The target is a GDSL-like Lipase/Acylhydrolase from Bacteroidota, possibly a single domain of it.

Target sequence: MKYYEVKIDTPSLILFERYLKECKANGINIVFVYTPEYIEGQLFVKNRKQIIDLYTNFSVKYKIPFYDYSKDTMSYQKKYFYNALHLNKTGAELFTTRLTQKLKSIYTTNH

Starting nanobody, numbered sequentially along the chain: QVQLQESGGGLVQAGGSLRLSCAASGNTFILYILGWYRQAPGKEREFVAAINTYGSTYYADSVKGRFTISRDNAKNTVYLQMNSLKPEDTAVYYCASLTFEYWGQGTQVTVSS

This is the structural model for those sequences.
Amino acid sequence: MKYYEVKIDTPSLILFERYLKECKANGINIVFVYTPEYIEGQLFVKNRKQIIDLYTNFSVKYKIPFYDYSKDTMSYQKKYFYNALHLNKTGAELFTTRLTQKLKSIYTTNH
Amino acid sequence: QVQLQESGGGLVQAGGSLRLSCAASGNTFILYILGWYRQAPGKEREFVAAINTYGSTYYADSVKGRFTISRDNAKNTVYLQMNSLKPEDTAVYYCASLTFEYWGQGTQVTVSS
Repeated sequence: MKYYEVKIDTPSLILFERYLKECKANGINIVFVYTPEYIEGQLFVKNRKQIIDLYTNFSVKYKIPFYDYSKDTMSYQKKYFYNALHLNKTGAELFTTRLTQKLKSIYTTNH
Repeated sequence: QVQLQESGGGLVQAGGSLRLSCAASGNTFILYILGWYRQAPGKEREFVAAINTYGSTYYADSVKGRFTISRDNAKNTVYLQMNSLKPEDTAVYYCASLTFEYWGQGTQVTVSS
């Protein structure tokens, strides 16, 4: 199996940034979430750093919370994944519960 | 869950240097994108610098070239090296996660002219 590279397209990035600006102008709250991926599978994605850097830049620029779960403790536990990258049902349910709790905390604390 | 504790603040003359430290406690330090924010009296809190989990760094324009952020994952610590300090750098400096969930208590930096 060869390494995988996520394609990053400049016109799509321009539209995405326009979308972020529009959300901020209209008071729409945005949160970035990078979901858990099995740690051994993460070595498979060649340009993960570039992707994380991209979201970090937008997070800083627009004050958007960024939850990077790529190295979460779930990512080190094979039992939550059905292949090298994707959560199984148990992992997805656990992750969704954690994310929902954090989102509730953000909106109740910051309001 | 992470607790953040800043240290290294103090009084310094303009042109001087300080190094701030942010010690994180908890099992998940390496998982957070961490940064520094500051708040001067009567002003809104503003972004200063951030460092992501891959070591890439980000700076506010007002501090570029003067401040350097770094992290030591073995020590669970983020540093802010502040050089060529100006009176307008006077503020309480906070260490925080980019999720904005976790904030330190702050450390005062005062730059006298």

Every structure and binding outcome here is a computational prediction, and none comes from an assay.

## Round 1: Two CDR3 positions

What does Leu98Ala + Thr99Phe do to the starting design?

Result: The pair is predicted to weaken binding. Originally, binder Leu98 touches target Val60 and shares a backbone hydrogen bond with target Phe66, while binder Thr99 rests against target Tyr67. Shrinking one side chain and enlarging its neighbour may spoil that fit, but the variant has no reliable pose to inspect. The starting design remains the incumbent.

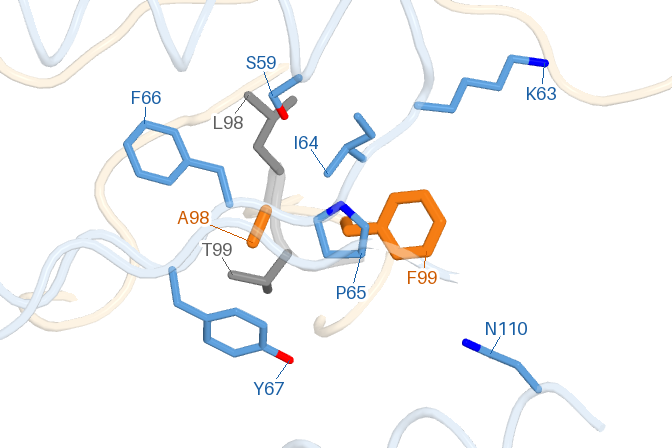
Leu98Ala + Thr99Phe laid onto the earlier pose near target Phe66 and Tyr67, with old side chains gray, new ones orange and target residues blue. Here and below, any dashes link polar atoms that lie close in one sampled model; only those that persist from model to model count as bonds in the text.

## Round 2: Arginine and proline

How does Asn52Arg + Tyr58Pro fare?

Result: Predicted binding weakens sharply. In the incumbent's CDR2, Asn52 hydrogen-bonds to target Asp53 and Thr56, and Tyr58 lies against the same helix. Arginine may be too long for this spot, and proline could distort the binder's backbone, though the new pose is too uncertain to tell.

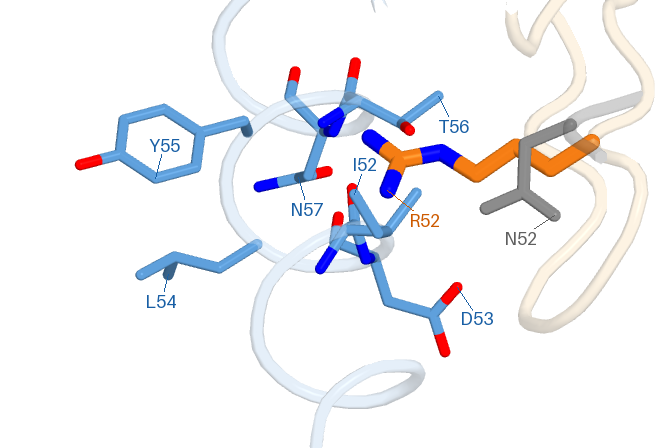
Asn52Arg laid onto the earlier pose, beside target Asp53 and Thr56.

## Round 3: The CDR2 tyrosines

What happens with Tyr54His + Tyr58Arg?

Result: A large loss of binding is predicted. Binder Tyr54 normally meets target Arg48, Lys49 and Ile52, while binder Tyr58 covers target Thr56 and Asn57. Losing both broad rings plausibly costs packing, but no dependable pose emerges.

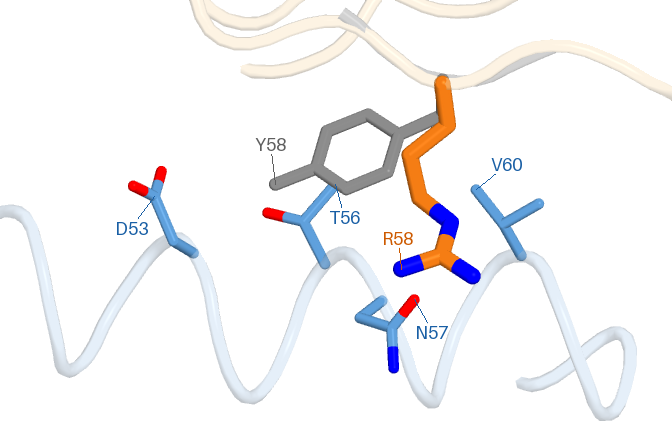
Tyr58Arg laid onto the earlier pose, near target Asp53, Thr56 and Asn57.

## Round 4: Across CDR1 and CDR2

What comes of Thr28Glu + Leu31Tyr + Tyr58Phe?

Result: The trio is predicted to strengthen binding and becomes the incumbent. Binder Tyr31 keeps leucine's contacts with target Lys71 and Asp72 and adds a hydrogen bond to the target's Thr73 backbone. Binder Phe58 gives up the hydrogen bond to the target's Asp53 backbone but still lies along that helix. Binder Glu28 finds no steady partner, while binder Tyr32 and Tyr102 gain hydrogen bonds to target Lys102. No swap can be credited alone.

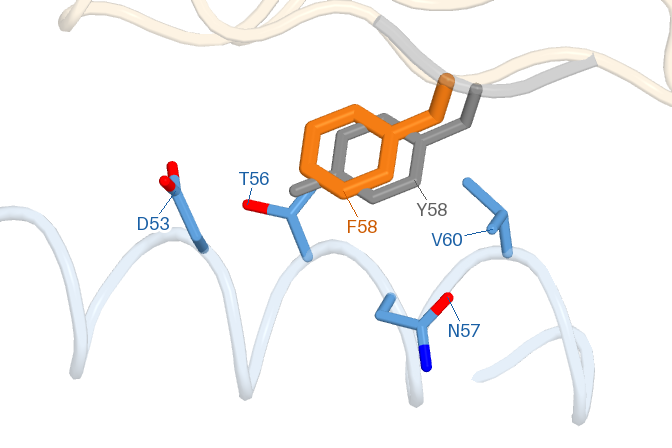
Tyr58Phe beside target Asp53, Thr56 and Asn57.

## Round 5: Positions 33 and 99

How does the incumbent respond to Ile33Leu + Thr99Val?

Result: Modelled binding drops steeply. Binder Ile33 and Thr99 had touched target Phe66 and Tyr67, respectively. Leucine moves a branch point and valine replaces a hydroxyl with a methyl, but without a trustworthy pose the size of the loss is unexplained.

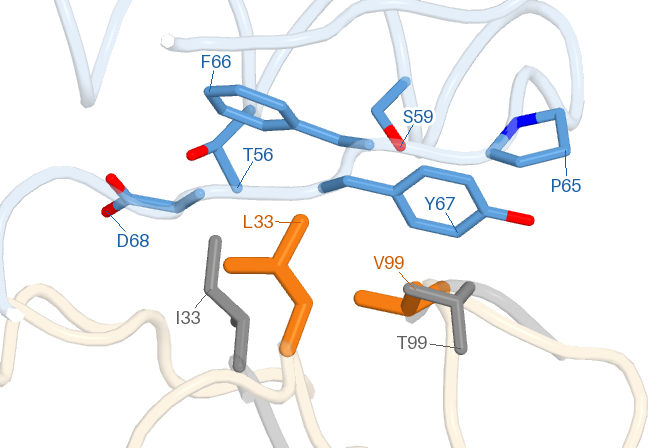
Ile33Leu + Thr99Val with target Thr56, Phe66 and Tyr67.

## Round 6: Phenylalanine and glycine

What is the effect of Tyr32Phe + Thr99Gly?

Result: These swaps are predicted to strengthen binding, and both carry forward. The pose shifts. Binder Phe32 loses its hydrogen bond to target Lys102 and settles against target Tyr67, which binder Thr99 used to touch. The new Gly99 only grazes target residues 63 to 65.

Binder Tyr31 gains a backbone hydrogen bond with target Asp68, while binder Leu98 loses its own with target Phe66. Glycine may give the nanobody room to reseat itself.

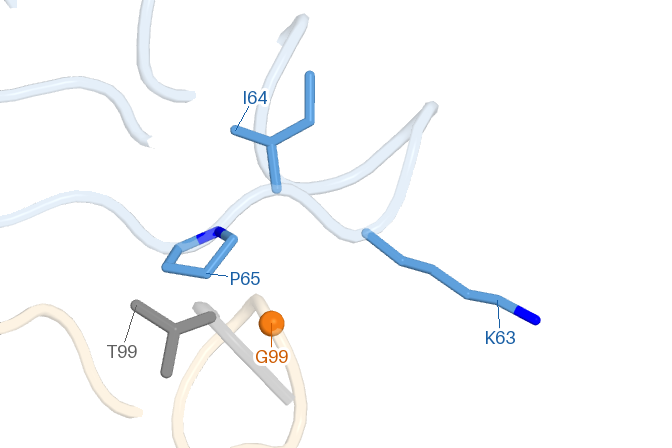
Thr99Gly near target Lys63, Ile64 and Pro65, with the old binder laid onto the new pose.

## Round 7: Positions 56 and 98

Where does Ser56Ile + Leu98Phe lead?

Result: Binding is expected to be much weaker. Binder Ser56 had hydrogen-bonded to target Lys49 and Asp53, which an isoleucine side chain cannot do. Phenylalanine may also crowd target Ser59 and Val60, where binder Leu98 sat. With no credible pose, both explanations are tentative.

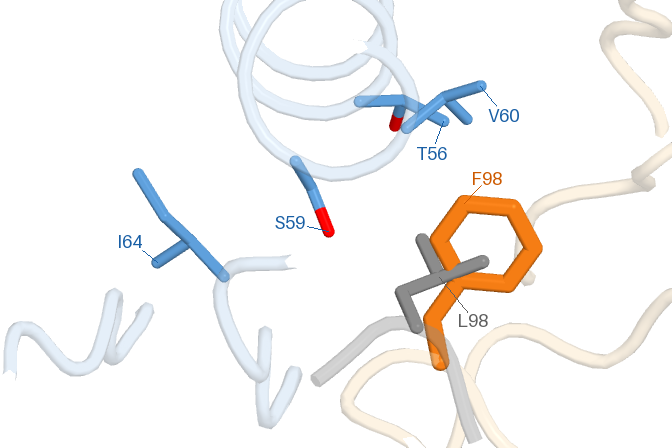
Leu98Phe near target Ser59 and Val60.

## Round 8: Hydroxyls and a methyl

What follows from Tyr31Phe + Ile33Val + Phe58Tyr?

Result: The combination is predicted to weaken binding greatly. Binder Phe31 keeps the backbone bond with target Asp68 but loses the hydrogen bond to target Asp72. The shorter binder Val33 still reaches target Phe66, though no longer Thr56. Binder Tyr58 regains its bond to the target's Asp53 backbone, which apparently does not compensate.

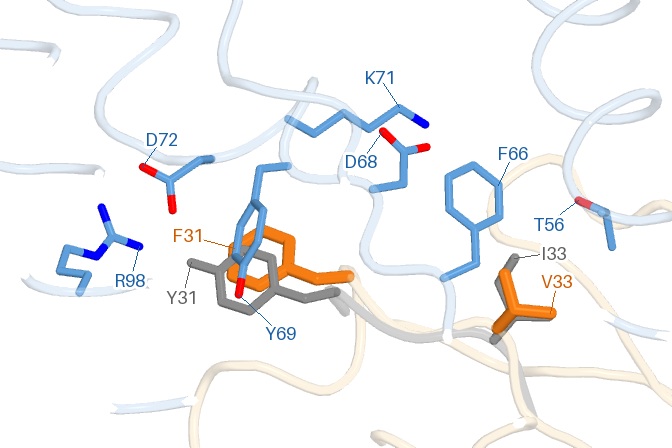
Tyr31Phe + Ile33Val with target Thr56, Phe66, Asp68 and Asp72.

## Round 9: Asparagine and threonine

How does Tyr31Asn + Leu98Thr compare?

Result: Stronger binding is predicted, making this the incumbent. Binder Asn31 preserves tyrosine's hydrogen bonds with target Asp68 and Asp72, so a ring seems unnecessary there. Binder Thr98 keeps leucine's contacts with target Ser59 and Val60 and adds a hydrogen bond to Ser59, suggesting that a small polar group suits this helix. Elsewhere, binder Glu28 gains a salt bridge with target Arg98, and binder Ile30 reaches target Lys71.

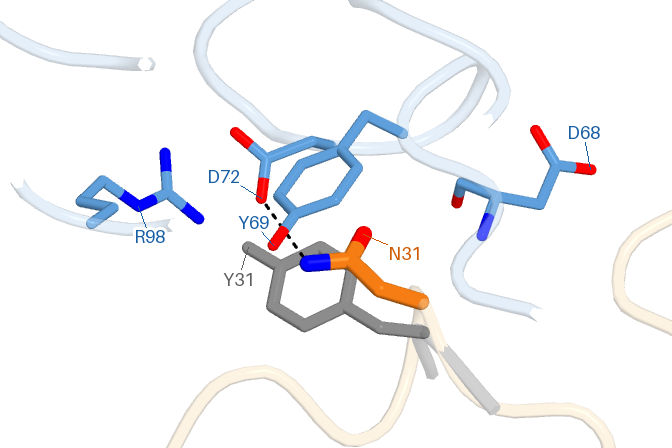
Tyr31Asn among target Asp68, Tyr69, Asp72 and Arg98.

## Round 10: Two glycines and an arginine

What does Asn31Gly + Ala50Gly + Tyr54Arg change?

Result: Predicted binding weakens. Binder Gly31 only brushes target Asp68, giving up asparagine's hydrogen bonds, and binder Gly50 loses a faint contact with target Val60. Binder Arg54 hydrogen-bonds to target Gln42 and Ser70, but brings positive charge close to target Arg48 and Lys71, where tyrosine was neutral. Repulsion may offset the new bonds.

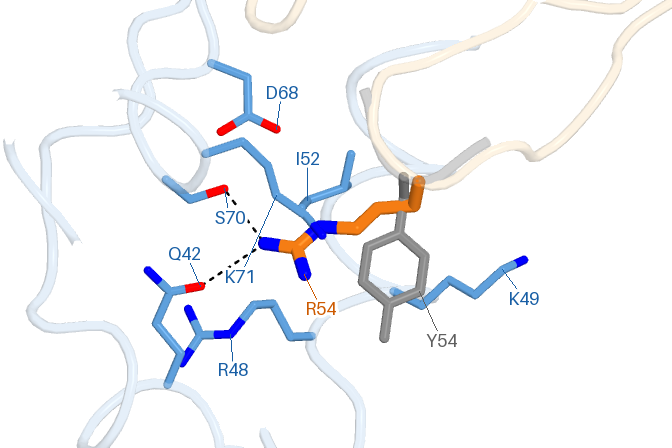
Tyr54Arg among target Gln42, Arg48, Ser70 and Lys71.

## Round 11: Positions 99 and 101

What happens under Gly99Asn + Glu101Asp?

Result: The prediction is a marked weakening of binding. Binder Glu101 had touched target Pro65, Tyr67 and Ile106 and hydrogen-bonded to Tyr67. The shorter Asp101 trades all that for a salt bridge with target Lys102, while binder Asn99 moves against Tyr67. Binder Glu28 loses its salt bridges with target Arg98 and Lys102, so the cost may extend into CDR1.

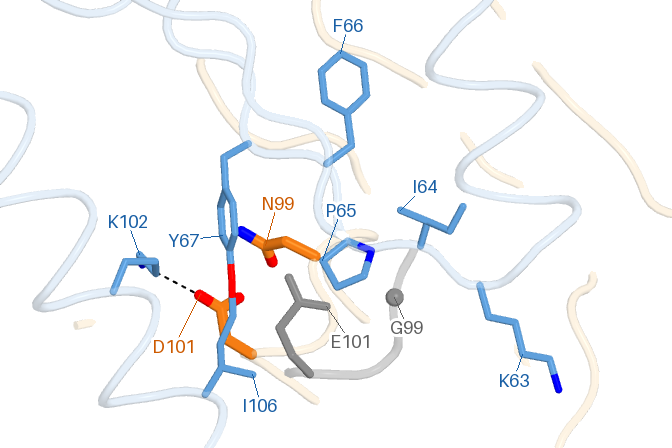
Gly99Asn + Glu101Asp near target Pro65, Tyr67, Lys102 and Ile106.

## Round 12: Histidine and glutamine

How does Asn31His + Thr98Gln do?

Result: This pair is predicted to weaken binding substantially. Binder His31 touches target Asp72 but makes neither of asparagine's hydrogen bonds. Binder Gln98 still bonds to target Ser59, yet loses threonine's close fit against Ser59 and Val60. Polarity alone seems insufficient at these sites.

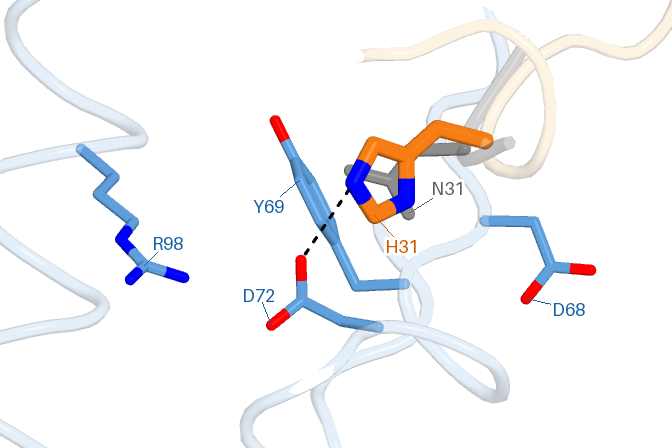
Asn31His beside target Asp68, Tyr69 and Asp72.

## Round 13: Neighbours in CDR1

What about Phe32Asn + Ile33Tyr?

Result: Computed binding falls far below the incumbent's. Binder Asn32 trades the ring contact with target Tyr67 for a hydrogen bond to the target's Asp68 backbone, and binder Tyr33 gains one to target Thr56. However, the pose shifts and binder Asn31 loses its backbone bond with Asp68. The new polar contacts seem a poor exchange for the old fit.

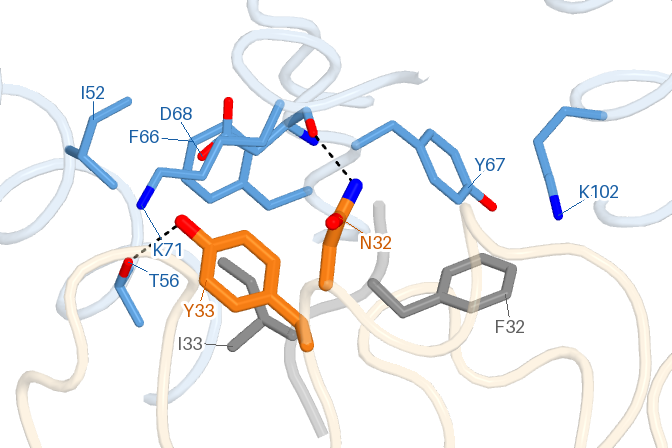
Phe32Asn + Ile33Tyr with target Thr56, Phe66, Tyr67 and Asp68.

## Round 14: Across CDR2 and CDR3

What does Asn52Gln + Thr53Asn + Phe100Val bring?

Result: The set is predicted to weaken binding. Binder Gln52 keeps the hydrogen bond to target Thr56 but loses the one to Asp53. Binder Asn53 drops threonine's bond to target Asp68 and touches Lys71 instead. Binder Val100 picks up target Lys63, where phenylalanine had no steady partner, but the lost bonds probably matter more.

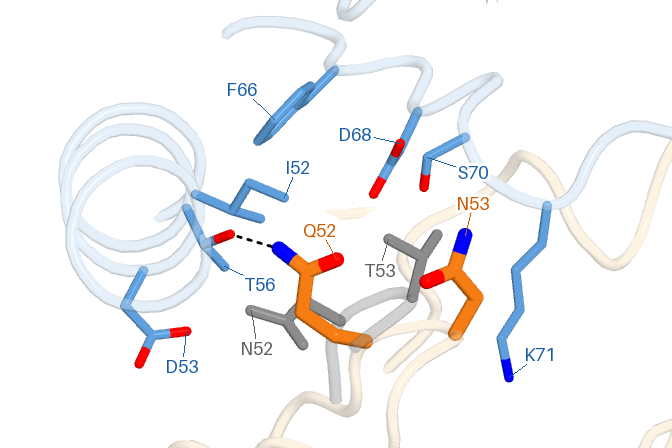
Asn52Gln + Thr53Asn near target Asp53, Thr56, Asp68 and Lys71.

## Round 15: Positions 54 and 99

How does Tyr54Arg + Gly99Phe play out?

Result: Weaker binding is predicted. Binder Arg54 again bonds to target Gln42 and Ser70 while sitting near the like charge of Arg48. Binder Phe99 takes over target Ser59 and Val60, apparently displacing binder Thr98, which loses its hydrogen bond there.

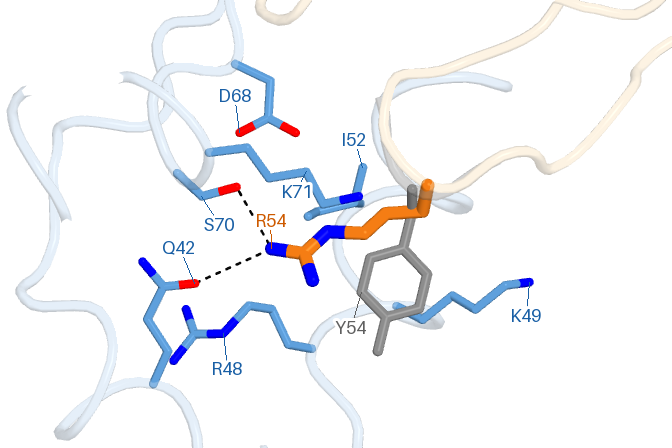
Tyr54Arg beside target Gln42, Arg48, Lys49 and Ser70.

## Round 16: Three earlier residues

What happens with Asn31Leu + Phe58Tyr + Gly99Thr?

Result: Restoring these starting residues is predicted to weaken binding severely. Binder Leu31 touches target Lys71 and Asp72 without asparagine's hydrogen bonds. Binder Tyr58 and Thr99 resume their original contacts, but binder Glu28 loses target Arg98 and binder Thr98 loses its bond to target Ser59. The retained swaps may depend on the residues around them.

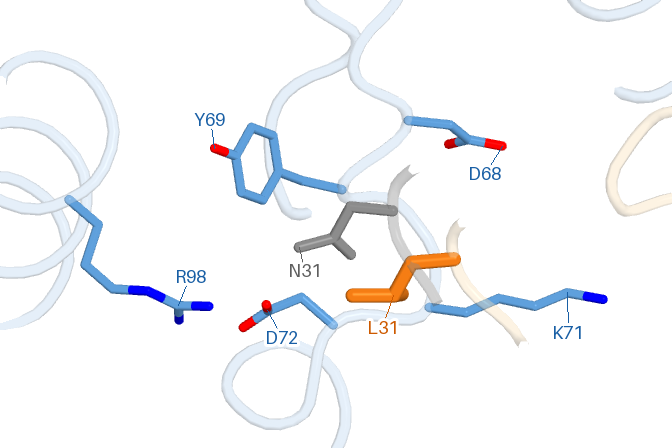
Asn31Leu near target Asp68, Lys71 and Asp72.

## Round 17: Arginine and serine

What does Phe32Arg + Asn52Ser do?

Result: Modelled binding weakens, and the incumbent stands. Binder Arg32 still meets target Tyr67 but places a positive charge near target Lys102, and binder Glu101 loses hold of Tyr67. Binder Ser52 touches target Thr56 yet seems too short to make asparagine's hydrogen bonds.

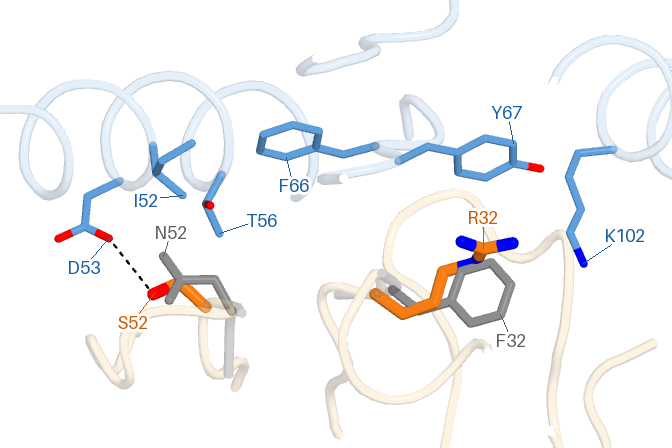
Phe32Arg + Asn52Ser with target Asp53, Thr56, Tyr67 and Lys102.

## What this target wants

The best design comes from round 9 and carries Thr28Glu + Leu31Asn + Tyr32Phe + Tyr58Phe + Leu98Thr + Thr99Gly. It is predicted to bind far more strongly than the start, with moderate confidence in its interface.

Final sequence: QVQLQESGGGLVQAGGSLRLSCAASGNEFINFILGWYRQAPGKEREFVAAINTYGSTFYADSVKGRFTISRDNAKNTVYLQMNSLKPEDTAVYYCASTGFEYWGQGTQVTVSS

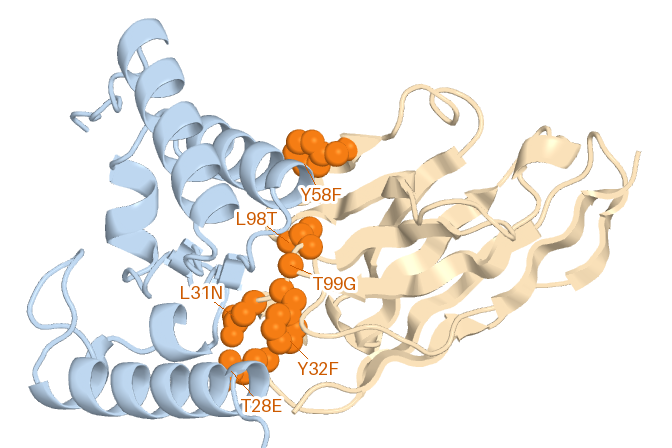
The final complex, with the target pale blue, the binder pale orange and side chains that differ from the start as orange spheres.

Because swaps always came in groups, each preference is an inference. The predictions favor nonpolar side chains at the centre: binder Phe32 and Ile33 against target Tyr67 and Phe66, and binder Phe58 and framework Phe47 along the helix bearing target Thr56 and Val60.

Around that centre, they favor compact hydrogen-bonding residues. Binder Asn31 pairs with target Asp68 and Asp72, Asn52 with Asp53 and Thr56, Thr53 with Asp68, Ser56 with Lys49 and Asp53, and Thr98 with Ser59. Binder Glu28 complements the positive target Arg98 and Lys102, binder Glu101 has the length to reach target Tyr67 and Ile106, and binder Tyr54 offers a neutral ring to target Arg48, Lys49 and Lys71.

The predictions argue against positive charge at binder positions 32 and 54, reshaping Ile33 or Asn52, bulk at 98, and adding a side chain to Gly99.